Designing a nanobody against a Sphingomonas hemerythrin domain

A tryptophan on one of the target's helices marks this site, sharing a largely helical surface with several arginines, small nonpolar residues and a loop proline. The target is a hemerythrin HHE cation binding domain-containing protein from Sphingomonas palmae, and the binder is a nanobody.

Target sequence: MHDDHDRVHSLVAALRDQLGSDGPACAVTFARLRWSLTSDLLRHMALERLLLSRLQNTRDLRERCDQDERTFREHVARWPACAMQTRWHEYRSEFTAVLRLIEARLQFEQARRLTAAAPVGEVQRRSA

Starting nanobody: EVQLVESGGGLVQAGGSLRLSCVASGIDVELEFMAWYRQPPGNERDWVATIYDDSTTYADSVKGRFTVSRDNAKNTLYLQMNSLEPEDTATYYCWDARHDIWGQGTLVTVSS

The predicted pose of the binder on its target:
Amino acid sequence: MHDDHDRVHSLVAALRDQLGSDGPACAVTFARLRWSLTSDLLRHMALERLLLSRLQNTRDLRERCDQDERTFREHVARWPACAMQTRWHEYRSEFTAVLRLIEARLQFEQARRLTAAAPVGEVQRRSA
Amino acid sequence: EVQLVESGGGLVQAGGSLRLSCVASGIDVELEFMAWYRQPPGNERDWVATIYDDSTTYADSVKGRFTVSRDNAKNTLYLQMNSLEPEDTATYYCWDARHDIWGQGTLVTVSS
Repeated sequence: MHDDHDRVHSLVAALRDQLGSDGPACAVTFARLRWSLTSDLLRHMALERLLLSRLQNTRDLRERCDQDERTFREHVARWPACAMQTRWHEYRSEFTAVLRLIEARLQFEQARRLTAAAPVGEVQRRSA
Repeated sequence: EVQLVESGGGLVQAGGSLRLSCVASGIDVELEFMAWYRQPPGNERDWVATIYDDSTTYADSVKGRFTVSRDNAKNTLYLQMNSLEPEDTATYYCWDARHDIWGQGTLVTVSS
């Protein structure tokens, strides 16, 4: 089964490859990948929130989803092209942290899906 | 071809309200990640609120007082500003993330 996780993971990897020391490797490619990540990730988060809203005892998980989405949206708003171009090193450091946050979230979601298929208790001990 | 035009700024007393408009051409506001920014006199431009797919976020300083909305038929983004304070004095801009396009800005002055 091919899902949103594989697509977002591929975008993150491609974006990491674009992060040069003094700018993106290719400005046009970087801009397209950034927009693809923004649109695909926000759509993914909306679907995940909807799925969580249909399950019992997911208030904490929905609040975490909202918090991660807010962090990402604020990152996008902080870095229009002019800010990115004038403060590339700050942008690169923040975006690297954002990409790690996205990967950690995808890993957490995958572990939770395995918990839904396995006895309660096993995945909680592994999620650390 | 993509253009954003803000309007609705002006002078208003503290505690008052204003509604800003951002009319877009060359894009569909329904499909875009858009944001409002402001630039106080002598300061850098800073974000105020975002909207994508009817989901919105707000800077802490305006949360509960400002509301972003849009009218897709008029291809227009709005910023409703209530309970205005002198600290809200700034030039307000709309921005489209996909194309990295700004409007020219509209000045809001809040007097005490």

All structures here are computed, as is every gain or loss in binding, and none has been checked by experiment. Numbering runs sequentially along each chain and follows no antibody scheme. Each step makes one change to the nanobody and is compared with the working design, the best one so far.

1. What does R98F do in CDR3? It is predicted to be severely damaging. The nanobody's R98 lies against the target's W35, whereas the phenylalanine variant yields no reliable model of the complex. Arginine can rest its flat, charged tip on a tryptophan ring while staying partly in water, which a phenyl ring may be unable to imitate.

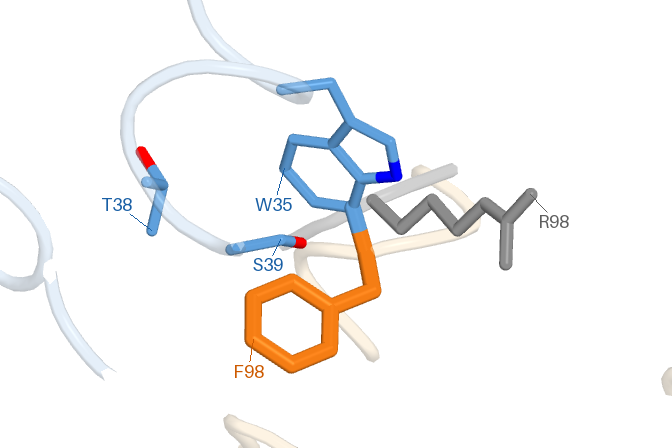
R98F beside target W35, T38 and S39, with the old side chain gray, the new one orange and the target's residues blue. The close-ups each come from a single predicted structure, whose polar contacts are dashed; the description keeps to bonds found in a majority of the models.

2. How does D100N, also in CDR3, fare? It ranks far worse. D100 touches the target's A81 and hydrogen bonds to its backbone, but with asparagine the nanobody cannot be placed with any certainty. The two side chains are almost the same size, so the charge or hydrogen-bond acceptors of the carboxylate probably matter.

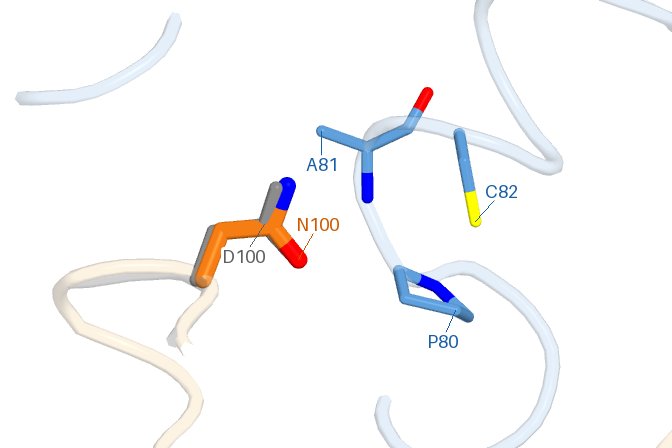
D100N laid onto the earlier design's pose, with target P80, A81 and C82.

3. What follows from F33M in CDR1? The variant underperforms badly in silico. F33 sits among the target's W35, L42, R73 and V76, and no dependable binding mode emerges once it is replaced. Methionine is also hydrophobic, so this spot seems to call for the particular shape of a phenyl ring.

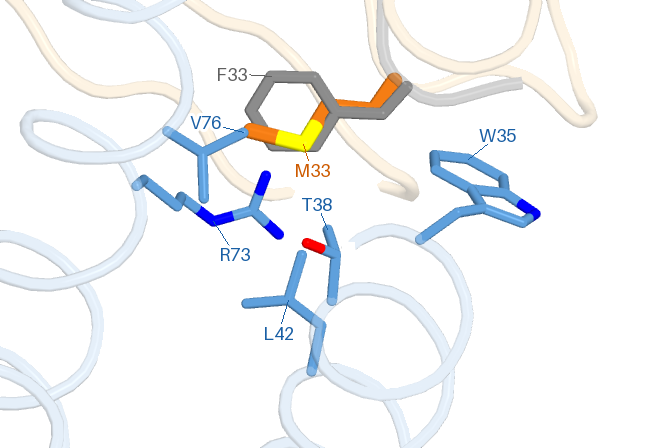
F33M among target W35, T38, L42, R73 and V76.

4. What happens with R98I? The modelled interface deteriorates sharply. The contact between R98 and the target's W35 gives way to a complex too uncertain to interpret. An aromatic and a branched aliphatic replacement have now fared alike, suggesting that hydrophobic surface is no substitute for arginine's reach and charge.

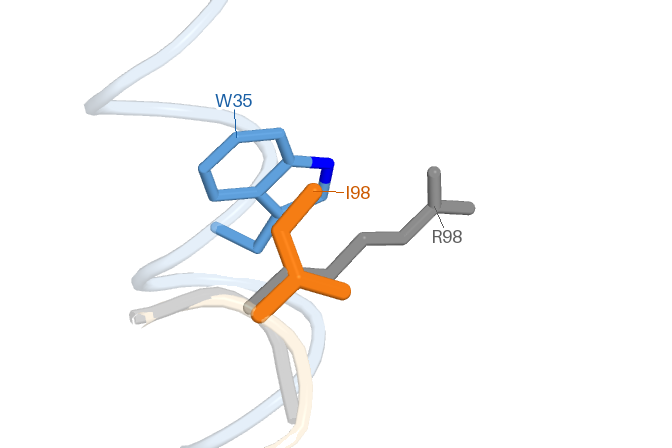
R98I laid onto the earlier design's pose, next to target W35.

5. How does S55Y in CDR2 compare? It ranks far below the working design. S55 only grazes the target's E69 and R73, yet the tyrosine variant has no trustworthy docked arrangement. A light contact need not mean spare room, and a ring may crowd these long, charged side chains.

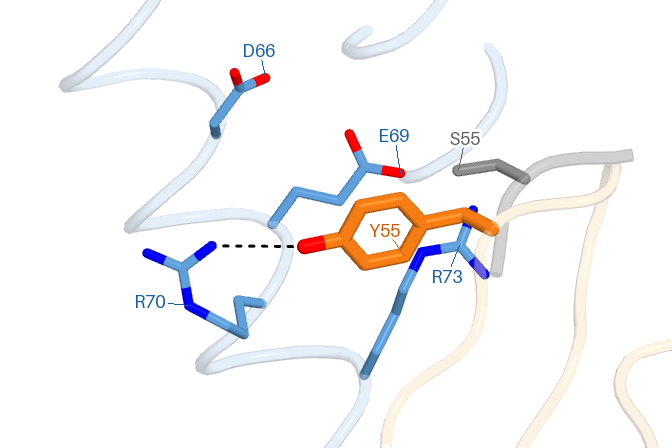
S55Y near target D66, E69, R70 and R73.

6. And S55W at the same position? This change is predicted to be highly damaging. Serine's light touch on the target's E69 and R73 is again replaced by an unresolved complex. Taken together, the two aromatic variants suggest that this part of CDR2 needs to stay small.

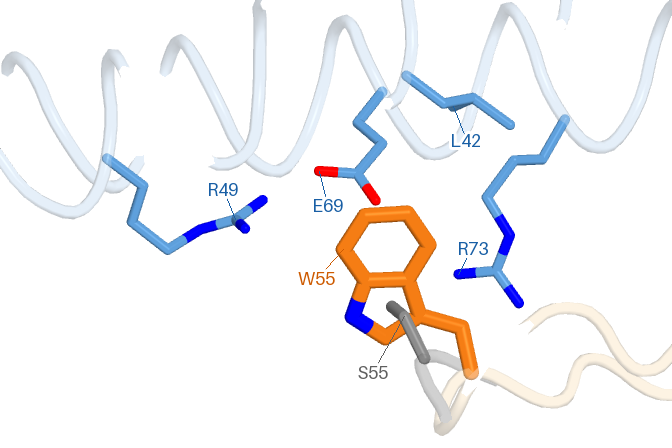
S55W near target L42, R49, E69 and R73.

7. What is the effect of Y52S in CDR2? It underperforms by a wide margin in silico. Y52 rests on the target's L42 and R73 and makes a backbone hydrogen bond with R73, while the serine variant finds no convincing placement. Serine retains a hydroxyl but has no ring, so the likely loss is the broad surface that covers L42.

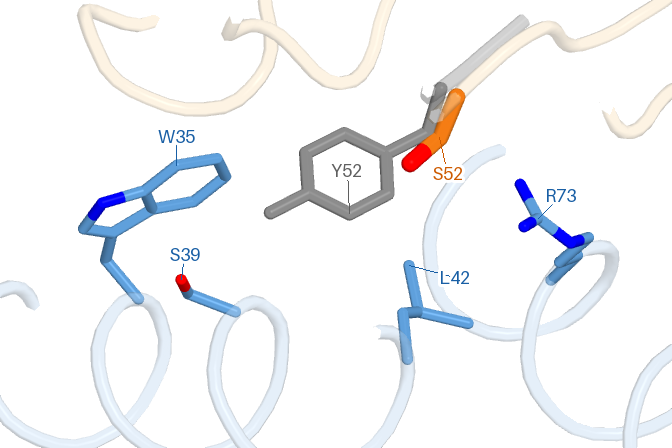
Y52S with target W35, S39, L42 and R73.

8. Where does L31E in CDR1 leave the design? It ranks better, and the change is carried into the working design. Leucine and glutamate both merely brush the target's W35, so the contacts do not explain the gain. One possibility is that a polar side chain is more at ease at this edge of the interface.

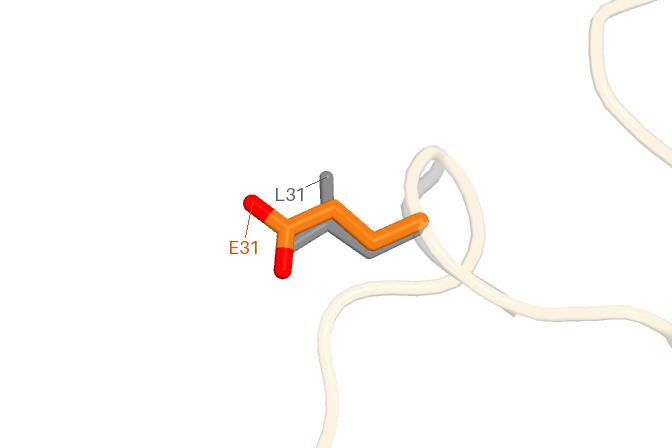
L31E, with no target residue close enough to be drawn.

9. What does D100K bring? The modelled interface deteriorates severely. Aspartate's hydrogen bond to the backbone of the target's A81 has no counterpart to examine, since the lysine variant gives no credible complex. Lysine is longer, positive and unable to accept a hydrogen bond. Along with D100N, this points to a need for the carboxylate.

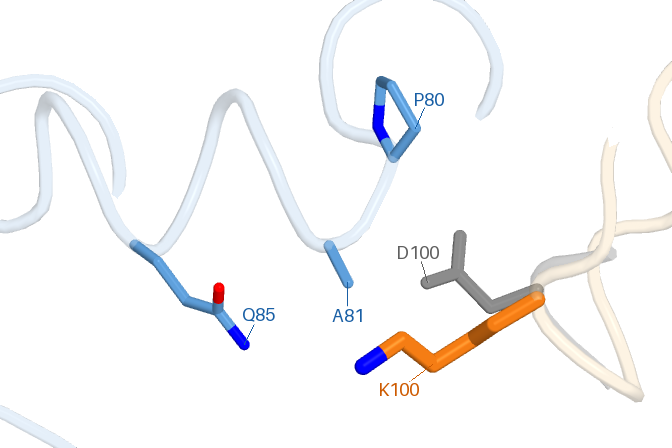
D100K laid onto the earlier design's pose, with target P80, A81 and Q85.

10. How does the design respond to F33Y? It ranks much worse. The phenylalanine nestles among the target's W35, L42, R73 and V76, and adding just a hydroxyl leaves the binding mode undetermined. The space may be too tight or too nonpolar for that group. With methionine also disfavored, the fit appears quite specific.

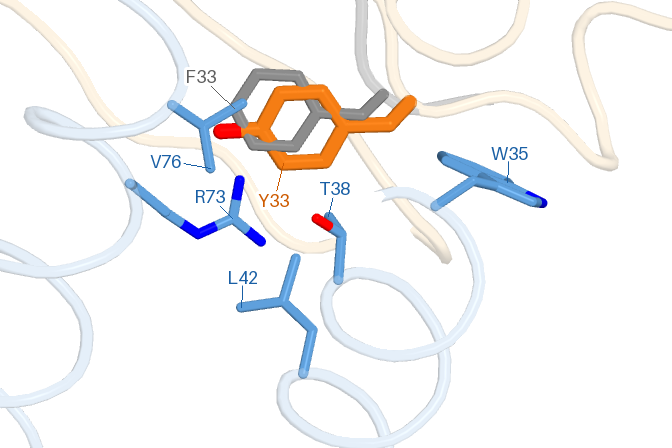
F33Y among target W35, T38, L42, R73 and V76.

11. What comes of A97H in CDR3? It is predicted to be advantageous, and H97 joins E31 in the working design. Alanine hardly reaches the target's V76, whereas histidine lies against W35, T38 and V76 and hydrogen bonds to T38. The nanobody's F33 also gains contact with T38. The imidazole appears to fill vacant space while giving the threonine a polar partner.

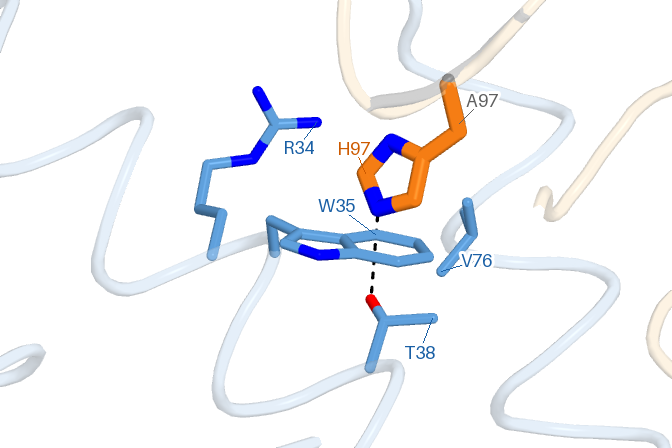
A97H with target R34, W35, T38 and V76.

12. How does Y52D turn out? It ranks far worse. In the current working design, Y52 covers the target's W35, S39 and L42 and keeps its backbone hydrogen bond with R73. Aspartate trades these for a salt bridge with R73. The nanobody's Y37 picks up target P80, but W47 loses target E74, T57 loses R73, and S55 loses a backbone hydrogen bond with R73. The new charge pair apparently cannot repay the missing ring and the disturbance around it.

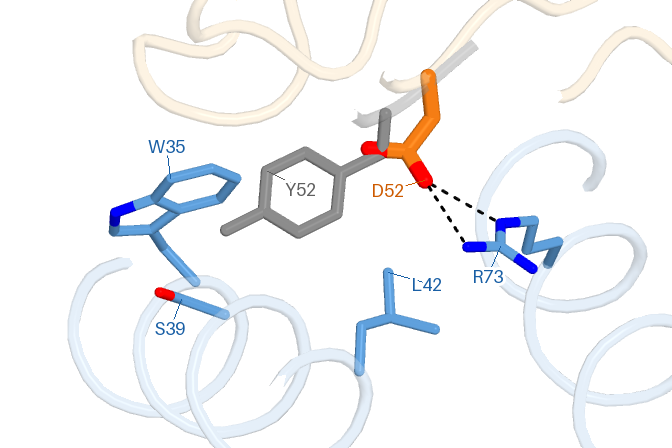
Y52D with target W35, S39, L42 and R73.

13. What about H97K? The change is predicted to be very damaging. H97 fits against the target's W35, T38 and V76 and hydrogen bonds to T38, but lysine leaves no reliable complex. A flexible chain may fill this space poorly, and its positive charge could be unwelcome near the target's R34.

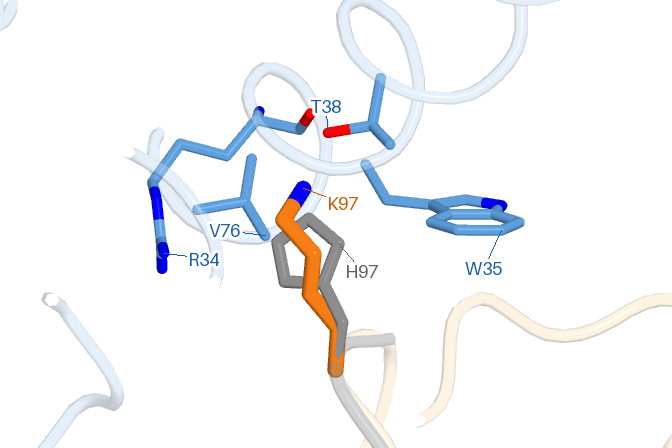
H97K laid onto the earlier design's pose, with target R34, W35, T38 and V76.

14. What does E31H do? It is predicted to be tolerated, ranking about level, so the working design keeps E31. Either side chain only skims the target's W35, although the nanobody's S55 loses its backbone hydrogen bond with R73 in the variant. Since histidine does about as well as glutamate, the earlier gain over leucine probably does not depend on negative charge.

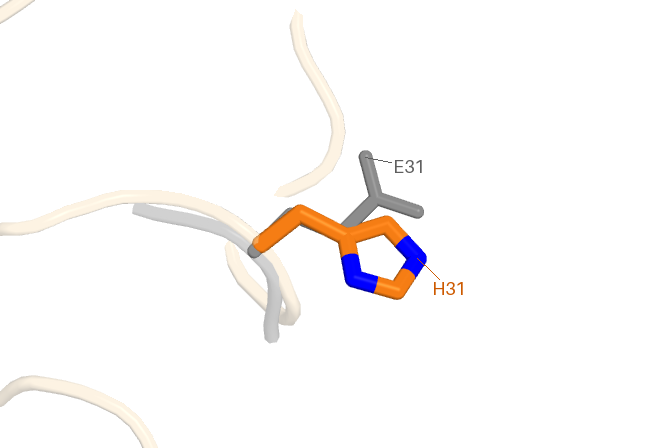
E31H, with no target residue near enough to be shown.

15. How does W95S in CDR3 perform? It underperforms heavily in silico. W95 spreads over the target's V76 and P80, and with serine there is no believable placement of the nanobody. Proline and valine offer nonpolar surfaces well suited to an indole ring, and serine is probably too small and polar to cover them.

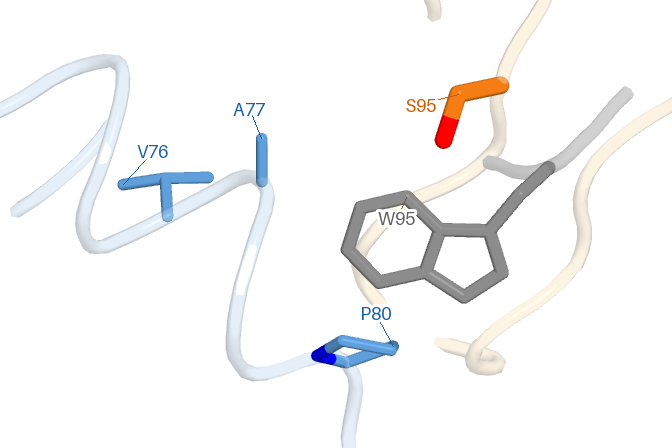
W95S with target V76, A77 and P80.

16. What results from Y52F? The modelled interface improves, and the change is kept. F52 retains tyrosine's contacts with the target's W35, S39 and L42 and adds R43, though the backbone hydrogen bond with R73 is lost. Next door, the nanobody's D53 gains a salt bridge with R43. Removing the hydroxyl may let the loop settle toward that arginine. Set beside serine and aspartate, this suggests that the ring is what position 52 needs.

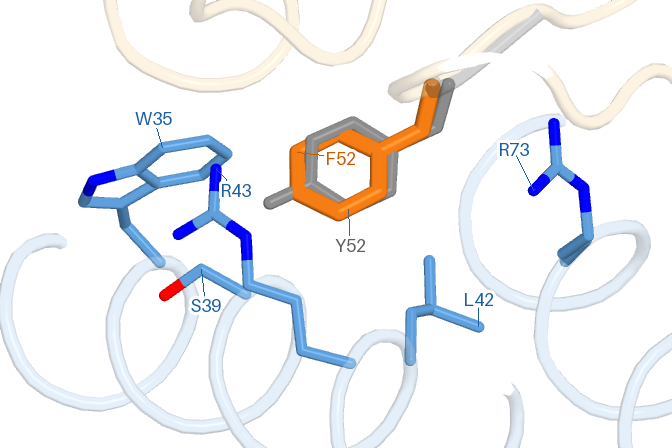
Y52F with target W35, S39, L42, R43 and R73.

The best design overall carries L31E+A97H+Y52F. It ranks far better than the starting nanobody, and its interface is predicted with confidence.

Final nanobody: EVQLVESGGGLVQAGGSLRLSCVASGIDVEEEFMAWYRQPPGNERDWVATIFDDSTTYADSVKGRFTVSRDNAKNTLYLQMNSLEPEDTATYYCWDHRHDIWGQGTLVTVSS

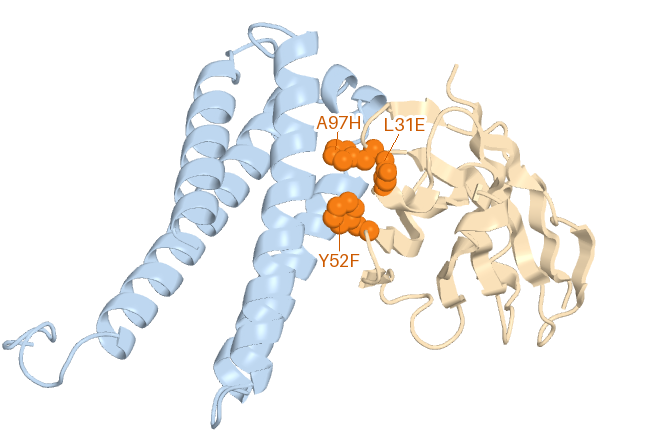
The whole final complex, with the target pale blue, the binder pale orange and the side chains that differ from the start as orange spheres.

The predictions favor a binder that covers the target's nonpolar surfaces with closely fitting rings. Phenylalanine suits position 33, against target T38, L42, R73 and V76, and position 52, against W35, S39, L42 and R43. Tryptophan at 95 covers V76 and P80. Histidine at 97 adds both packing and a hydrogen bond to T38. Two charged CDR3 residues also appear essential: arginine at 98 on the target's W35, and aspartate at 100 at the backbone of A81.

Around that core, the models favor a small residue at 55, where serine hydrogen bonds to target E69 and R73, and a polar one at 31. Other nanobody residues contribute in the final model but were never varied: D53 pairs with target R43, T50 and T57 meet R73, and the framework's Y37, W47 and W102 engage the stretch from E74 to P80. Framework K63 sits close to the like-charged target R70, with untested consequences.

The predictions argue against removing the rings at 52 or 95, adding aromatic bulk at 55, putting hydrophobic residues at 98 and placing lysine at 97 or 100. Even close substitutes, such as tyrosine or methionine at 33 and asparagine at 100, are strongly disfavored, and a salt bridge from position 52 is a poor trade for its ring.